Researcher: A tyrosine on a helix is the only aromatic residue in this site on a YlxR domain-containing protein from Bacillota.

The target is: MRNKKIPLRKCIITGERLPKGELLRIAYSKDGALTIDPTGKAPGRGFYIVKSVEACEKAKKKNAIFHQLKMPEQESFYDELIAYVKSLEESTNG

The starting antibody Fv is: VH: EVQLVQSGAEVKKPGASVKVSCKASGYTYTSYAMHWVRQAPGQGLEWIGGIILGAPPPKYRRKFQGRVTMTADTSTSTVYMELSSLRSEDTAVYYCTRRPLSFTGLEEQYWGQGTLVTVSS VL: DVQVTQSPSSLSASVGDRVTITCRSSQSLQLSSSYNLLSWYLHKPGKAPQLLIYGGSNRASGVPDRFSGSGSGTDFTLTISSLQPEDFATYYCLQDNILSQTFGQGTKVEIK

Backbone model:
């Protein structure tokens, strides 16, 4: 199998560089909030995180995302993120 | 402002398939989840499956795995639910619903008008 | 799979009564100290379900304050502090994990 160029992105939480398809994109909304962007097509600036409940829970405990972005903490975003990622790990049929 | 408009009522025989559509009217092109929920006569609400437009695959309730296929056409903002090998127990009103991926915005969910599917001999 | 069970299946009440409906989950639905993956819906025949409570205890916009949700983890309660004529309906709890859902079997609230 020939190697093809695979776009890599850095996970903002773990620092790992992974294929873009293995990561979840988070986009800045028009109002400056963060939104989960599973399609990868939301307009504007974004960043990427691993689809791991454990990693997201650790990031919440340390407020790693908002600290790195230099924004006030939004606990509801971490709850949304963890819930979404958890739904992916529990799915065997989707 | 946003409406979910479903296809019309269907009458099917056992063993057939049905495909129900749900089109979002109005403007919105943000990530959201679309769900199909049904209610058989005299029964409660039952979740069938969910899909994020542009981010497959769908997720199905285990009971329907193998009989249901959910698809989406992002260019028309339409989702489809196809249920095969129909039985009389599949007679129900089928609803599509759309919810944001945000918990703080959950009140911005929308429901279709419902589609009656009747399965009879 | 998460199972959610409501109690009671039905009840009869008069206008002005305090009504409580419980929902029990087979697994903890607690995501954080302030959020649980549980919603409450009101459903009347011929109408779409209406969201009442989300996150376990947050009242949706436009929902009267006689409706309240409480509990966390596996045990949740919907309370209607003073039942009104428009509150006779079927109520559902819903485990809602964004891409998947589980409805309780419903509680029909009927006029006594």

Modeller: Every structure and binding effect here is computed, not measured. H: and L: mark the heavy and light chains, each numbered sequentially; target residues have no prefix. Initially, H:I52 and L:I98 meet that tyrosine, Y84, while H:F103 lies against D79, E80 and A83, and heavy-chain loops cover P38. Each trial modifies the best design so far, the template.

Researcher: Claim: H:S31A + L:S100N binds better than the starting design. Agree or disagree?

Modeller: Agree, it is predicted to bind better and becomes the template. In CDR-H1, serine only grazes I36 through T39, whereas alanine settles against P38, a methyl group suiting proline's nonpolar ring. H:Y29 gains P43 and H:K59 gains L88. Position L:100 has no stable contact either way, but the replacements' effects cannot be separated.

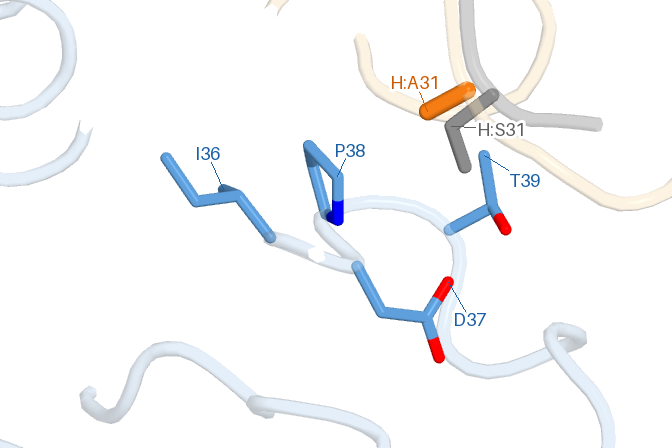
H:S31A beside I36 through T39, with the old side chain gray, the new one orange and target residues blue. Each close-up shows one of several predicted models, with close polar atoms joined by dashes; the text goes by what most predictions agree on, which may be fewer bonds.

Researcher: Is H:Y29H + L:S32L neutral for binding?

Modeller: No, it is predicted to be very detrimental. In the template, H:Y29 rests on P43 and L:S32 hydrogen-bonds to D79. Leucine cannot make that bond, a possible cause, though the variant has no reliable pose to inspect.

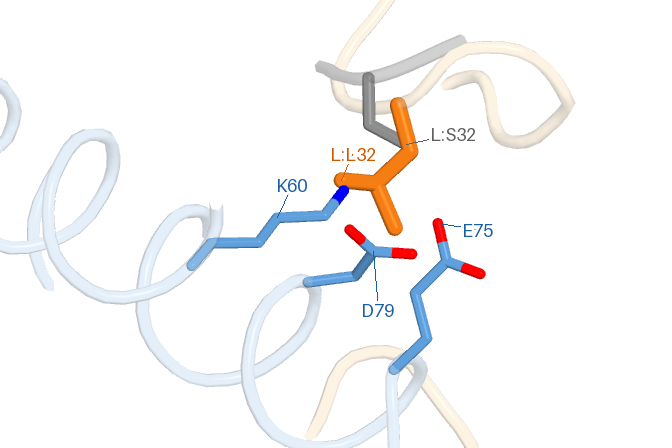
L:S32L laid onto the template's pose, near K60, E75 and D79.

Researcher: Is H:L101Q + L:N97S an improvement?

Modeller: No, the prediction is a large step backward, with the pose uncertain. H:L101 in CDR-H3 normally meets P38, and L:N97 in CDR-L3 meets S87. Glutamine may be too polar for the proline, or serine too short to reach the helix.

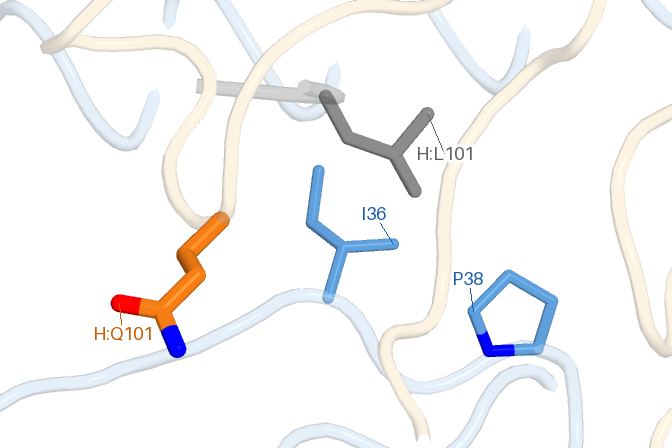
H:L101Q laid onto the template's pose, near I36 and P38.

Researcher: Suppose I claim H:K59Q + H:F103Y + H:T104L + L:S34R beats the template.

Modeller: I disagree; predicted binding is far worse, and no dependable pose emerges. The template's H:K59 hydrogen-bonds to the backbone of S87 and L88, and H:F103 covers the helix. H:T104 and L:S34 have little or no contact, so the first two replacements are likelier suspects.

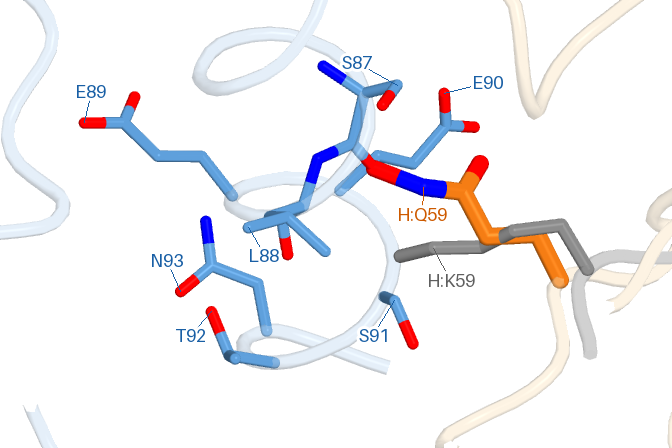
H:K59Q beside target residues S87 through N93.

Researcher: Is H:Y29F + H:A31S + L:N100S a neutral change?

Modeller: No, it is computed to be detrimental. It undoes the first trial and removes the hydroxyl of H:Y29. Serine gives up the packing on P38, phenylalanine leaves P43, and the bond between L:S32 and D79 disappears. A new salt bridge from H:K59 to E90 apparently cannot compensate.

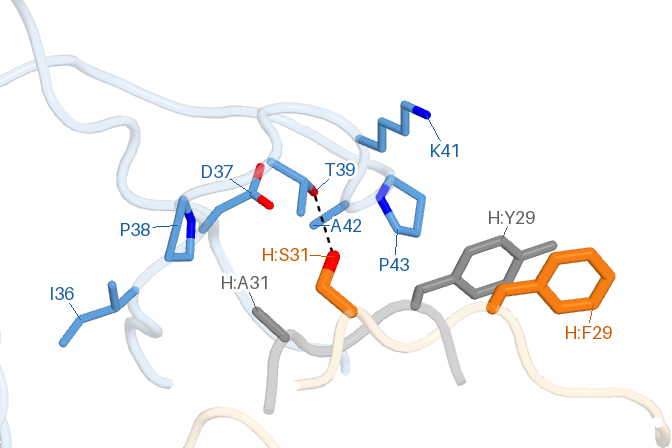
H:A31S and H:Y29F with target residues including P38, T39 and P43.

Researcher: Does H:L53E + H:F103M + L:N97D improve on the template?

Modeller: No, it is a predicted step backward. Methionine retains E80 and A83 but loses phenylalanine's D79 contact and backbone bond to E80. L:D97 slips from S87, while H:E53, like the leucine, only brushes T39. A flexible chain may brace CDR-H3 less well than a ring.

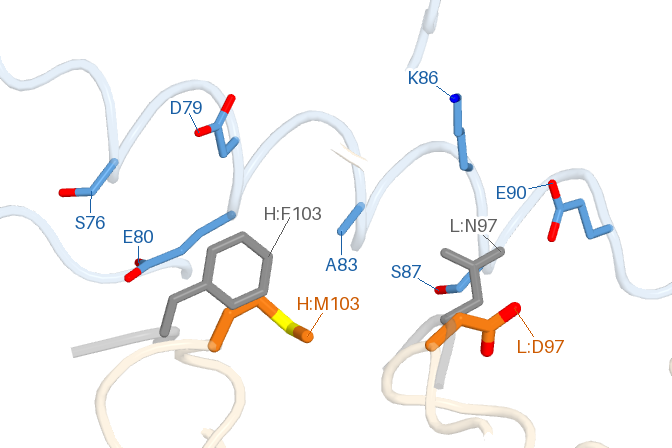
H:F103M and L:N97D with target residues including D79, E80, A83 and S87.

Researcher: Claim: H:Y29F + H:A55S + H:S102T + L:N97R makes a better binder. Do you agree?

Modeller: No; it is modelled as binding worse, in a different pose. H:F29 loses P43, H:S55 loosens from P38, and L:R97 leaves S87. H:T102 skims L34 and T35 instead of E80. With the whole binder shifted, individual blame is unclear.

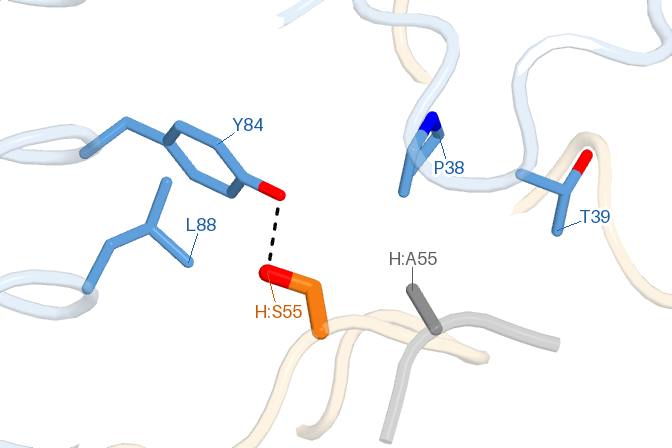
H:A55S near P38, T39, Y84 and L88.

Researcher: Is H:A55I + H:L101I + L:S34M neutral?

Modeller: Yes, about neutral in the prediction, so the template stays. Both isoleucines preserve contact with P38, H:I55 adding T39 and H:I101 adding I36 and Y84. Position L:34 remains unengaged. However, H:I52 loses P38 and H:K59 its bond to L88, perhaps cancelling the gains.

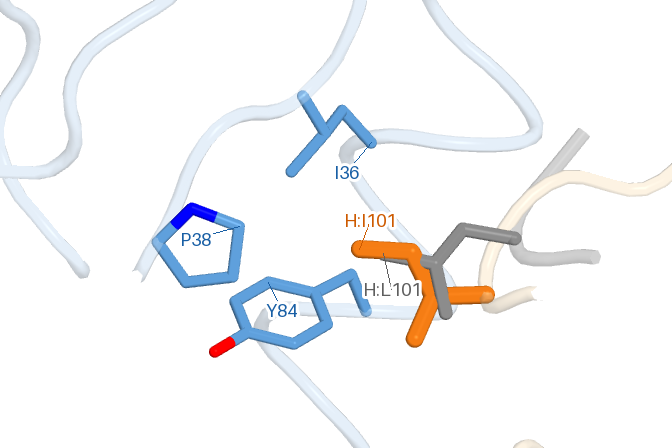
H:L101I beside I36, P38 and Y84.

Researcher: Is H:I52N + L:N97V an improvement?

Modeller: No, computed binding declines. Isoleucine in CDR-H2 spans P38 and Y84; asparagine keeps only P38, plausibly because an amide covers the aromatic ring poorly. L:V97 also retreats from S87, although L:L99 picks up Y84 and S87.

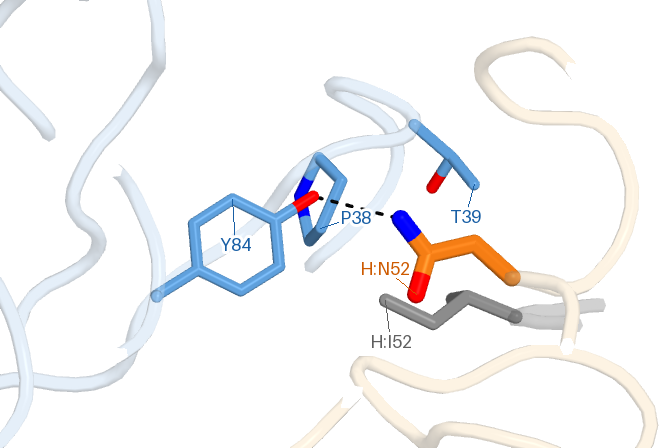
H:I52N near P38, T39 and Y84.

Researcher: Claim: H:L53E + H:Q109T + L:L37E + L:Q101R outdoes the template. Agree or disagree?

Modeller: Agree, it is predicted to bind better, and all four carry forward. H:E53 now lies against T39, which leucine merely grazes. L:E37 brushes K86, a complementary charge, while H:109 and L:101 stay off the target. H:Y29 gains K41 and L:L99 gains S87. H:L53E also appears in an earlier losing combination, so it cannot simply take the credit.

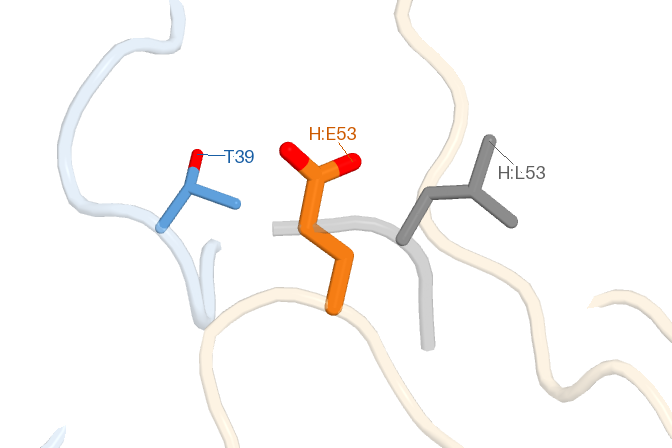
H:L53E beside T39.

Researcher: Does H:E53D + H:K59E + H:F103L leave binding unchanged?

Modeller: No, it is predicted to be very harmful, leaving no trustworthy pose. The template's H:K59 forms a salt bridge with E90, which glutamate would presumably repel. Aspartate shortens the reach toward T39, and leucine removes the ring lying on the helix.

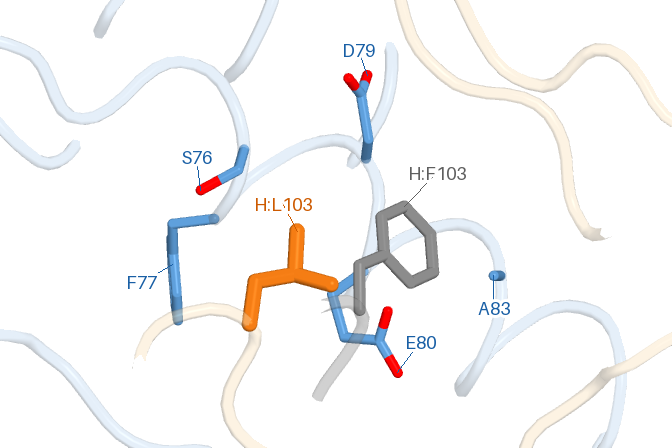
H:F103L near S76, F77, D79, E80 and A83.

Researcher: Is H:Y29F + H:G54L a step forward?

Modeller: No, a predicted step backward. In this template, H:Y29 hydrogen-bonds to T39 and the backbone of K41 and A42, and lies along K41 through P43. Phenylalanine holds none of this, suggesting the hydroxyl secures the ring. H:L54 also loses glycine's faint contact with P38 and T39.

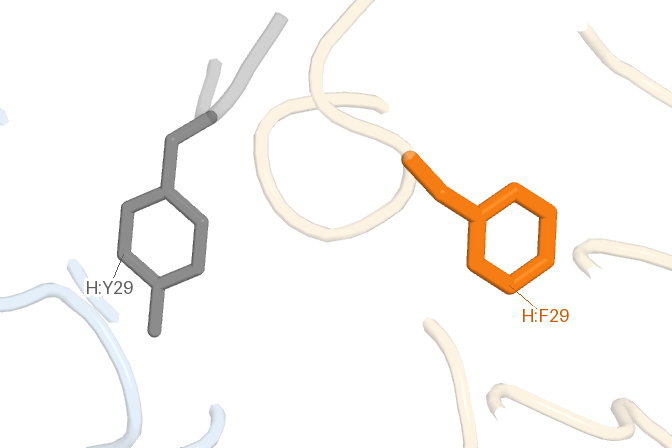
H:Y29F with the old binder laid onto the new pose and no target residue close enough to draw.

Researcher: Would you agree that H:Y29W + H:E53L + L:L31Y + L:I98L binds better?

Modeller: I disagree; modelled binding is far worse, with no convincing pose. Tryptophan lacks tyrosine's hydroxyl, and H:E53L restores a leucine that only grazes T39. L:L31 sits on D79 and A83, and L:I98 on A83 and Y84, where extra bulk or altered branching may fit badly.

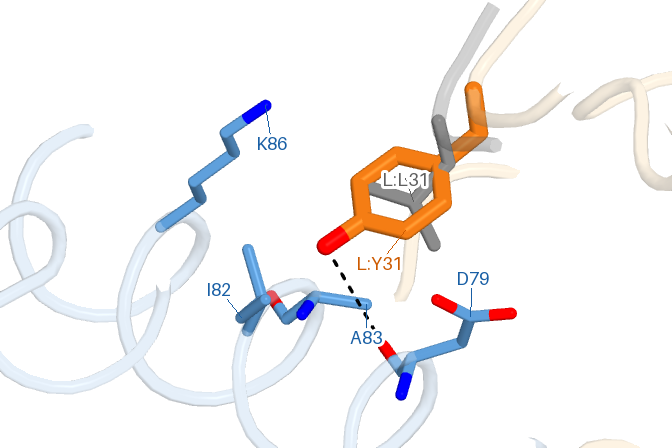
L:L31Y beside D79, I82, A83 and K86.

Researcher: Is H:F103K + L:E37Q neutral for binding?

Modeller: No, the predicted loss is large. Lysine keeps the packing and backbone bond at E80 but loses D79 and A83, and L:Q37 no longer brushes K86. Despite its acidic residues, this patch seems to prefer a broad nonpolar face to a positive charge.

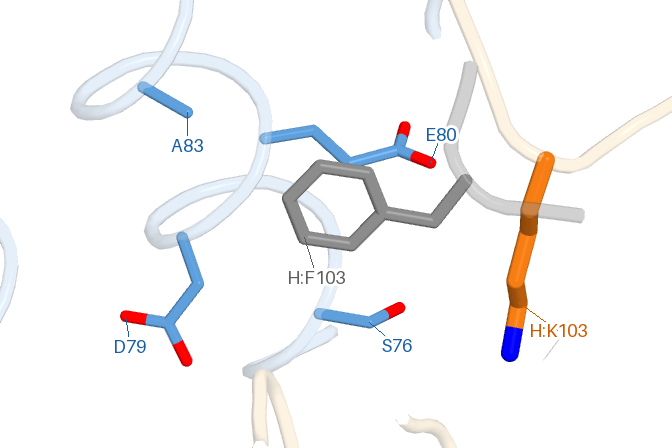
H:F103K near S76, D79, E80 and A83.

Researcher: Does H:A31L + H:E53F + H:F103Y + L:L99Y improve binding?

Modeller: No, it is computed to be much worse. Each replacement enlarges a residue already touching the target, at P38, T39, the E80 patch and S87 respectively. Crowding is plausible, but the pose is too uncertain to confirm it.

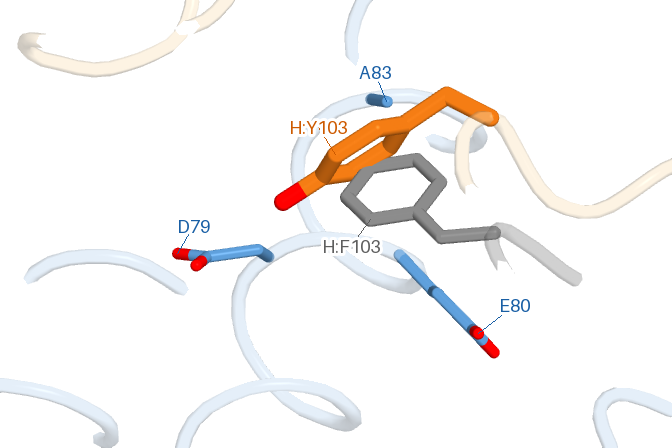
H:F103Y beside D79, E80 and A83.

Researcher: Claim: H:Y29N + L:E37N + L:I98Y is the better binder. Agree or disagree?

Modeller: Disagree; it is expected to bind far worse. H:N29 loses tyrosine's whole network on the target loop, and L:N37 loses its faint contacts. L:Y98 still meets A83 and Y84, but H:I52 loses Y84 and L:L99 loses S87, as though the larger ring displaces its neighbours.

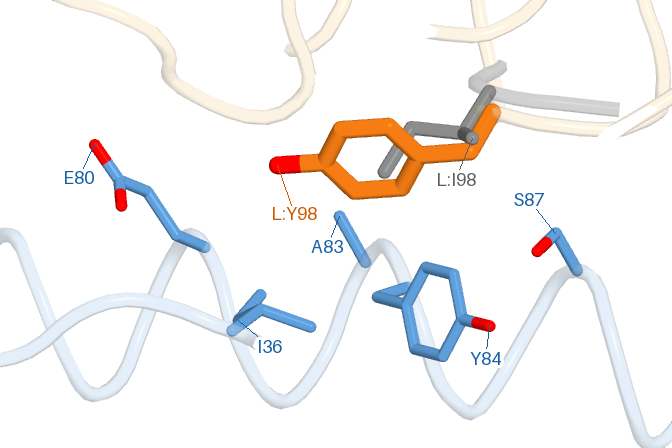
L:I98Y among I36, E80, A83, Y84 and S87.

Researcher: Is H:L101I + H:S102N + L:S32M a neutral change?

Modeller: No, it is strongly detrimental in the prediction. The hydrogen bonds from H:S102 to E80 and L:S32 to D79 both give way to simple packing, and H:I101 loses P38. Since H:L101I appears in an earlier neutral combination, I suspect the serine replacements: small hydroxyls suit these carboxylates.

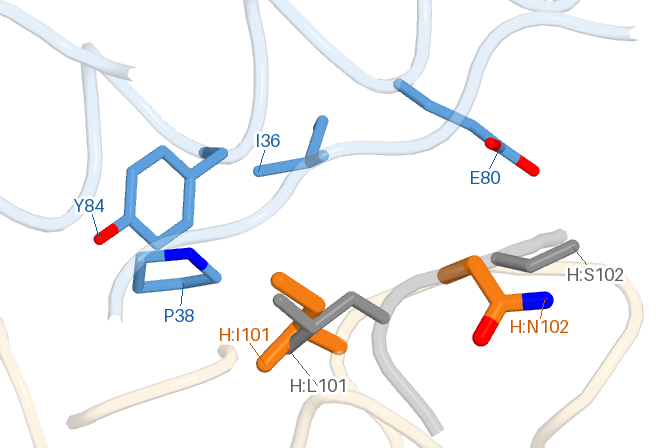
H:L101I and H:S102N with I36, P38, E80 and Y84.

Researcher: Is H:M34Y + H:T104R + L:S33K an improvement?

Modeller: Yes, a predicted improvement, and it becomes the template. None of the new side chains holds a steady target contact, so direct contacts do not explain it. Elsewhere H:T30 gains A42, H:A55 regains P38 and H:F103 reaches S76, while H:Y29 and H:E53 lose packing. Loop adjustment or attraction toward the acidic helix might contribute.

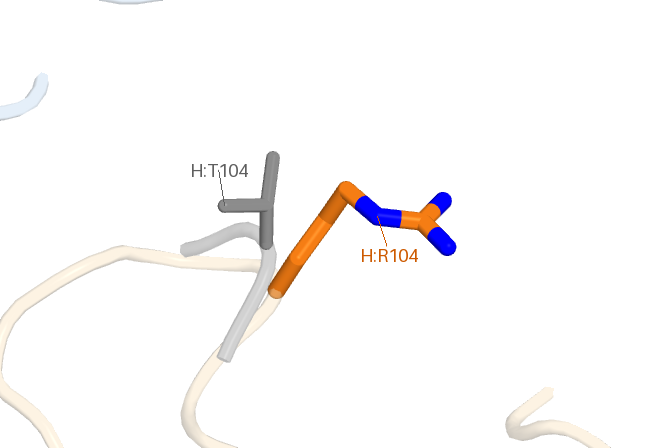
H:T104R with no target residue close enough to draw.

Researcher: Which design is best overall?

Modeller: This last template, predicted to bind far better than the start, with a confidently modelled interface. It carries H:S31A + H:M34Y + H:L53E + H:T104R + H:Q109T + L:S33K + L:L37E + L:S100N + L:Q101R.

Its sequence is: VH: EVQLVQSGAEVKKPGASVKVSCKASGYTYTAYAYHWVRQAPGQGLEWIGGIIEGAPPPKYRRKFQGRVTMTADTSTSTVYMELSSLRSEDTAVYYCTRRPLSFRGLEETYWGQGTLVTVSS VL: DVQVTQSPSSLSASVGDRVTITCRSSQSLQLSKSYNELSWYLHKPGKAPQLLIYGGSNRASGVPDRFSGSGSGTDFTLTISSLQPEDFATYYCLQDNILNRTFGQGTKVEIK

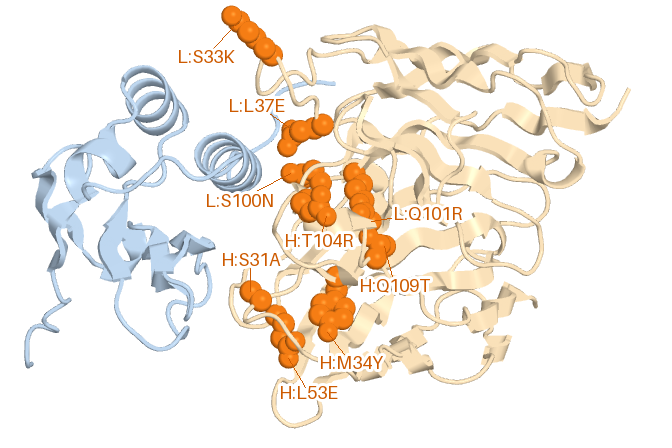
The final complex, with the target pale blue, the binder pale orange and side chains that differ from the start as orange spheres.

Researcher: What does this target want from a binder?

Modeller: The predictions favor nonpolar cover for P38, from alanines at H:31 and H:55 and leucine at H:101, and for Y84, from isoleucines at H:52 and L:98. Along the helix, they favor phenylalanine at H:103, leucine at L:31 against A83, serine at L:32 bonding to D79, and L:N97 and L:L99 against S87. Keeping H:Y29, H:K59 and H:S102 also looks prudent, although their contacts vary between templates.

Combinations that replace H:F103, remove those hydroxyls, put polar residues at H:52 or H:101, or add aromatic bulk at L:31, L:98 or L:99 are all predicted to bind worse. Because replacements always come in groups here, each single-position preference remains an inference.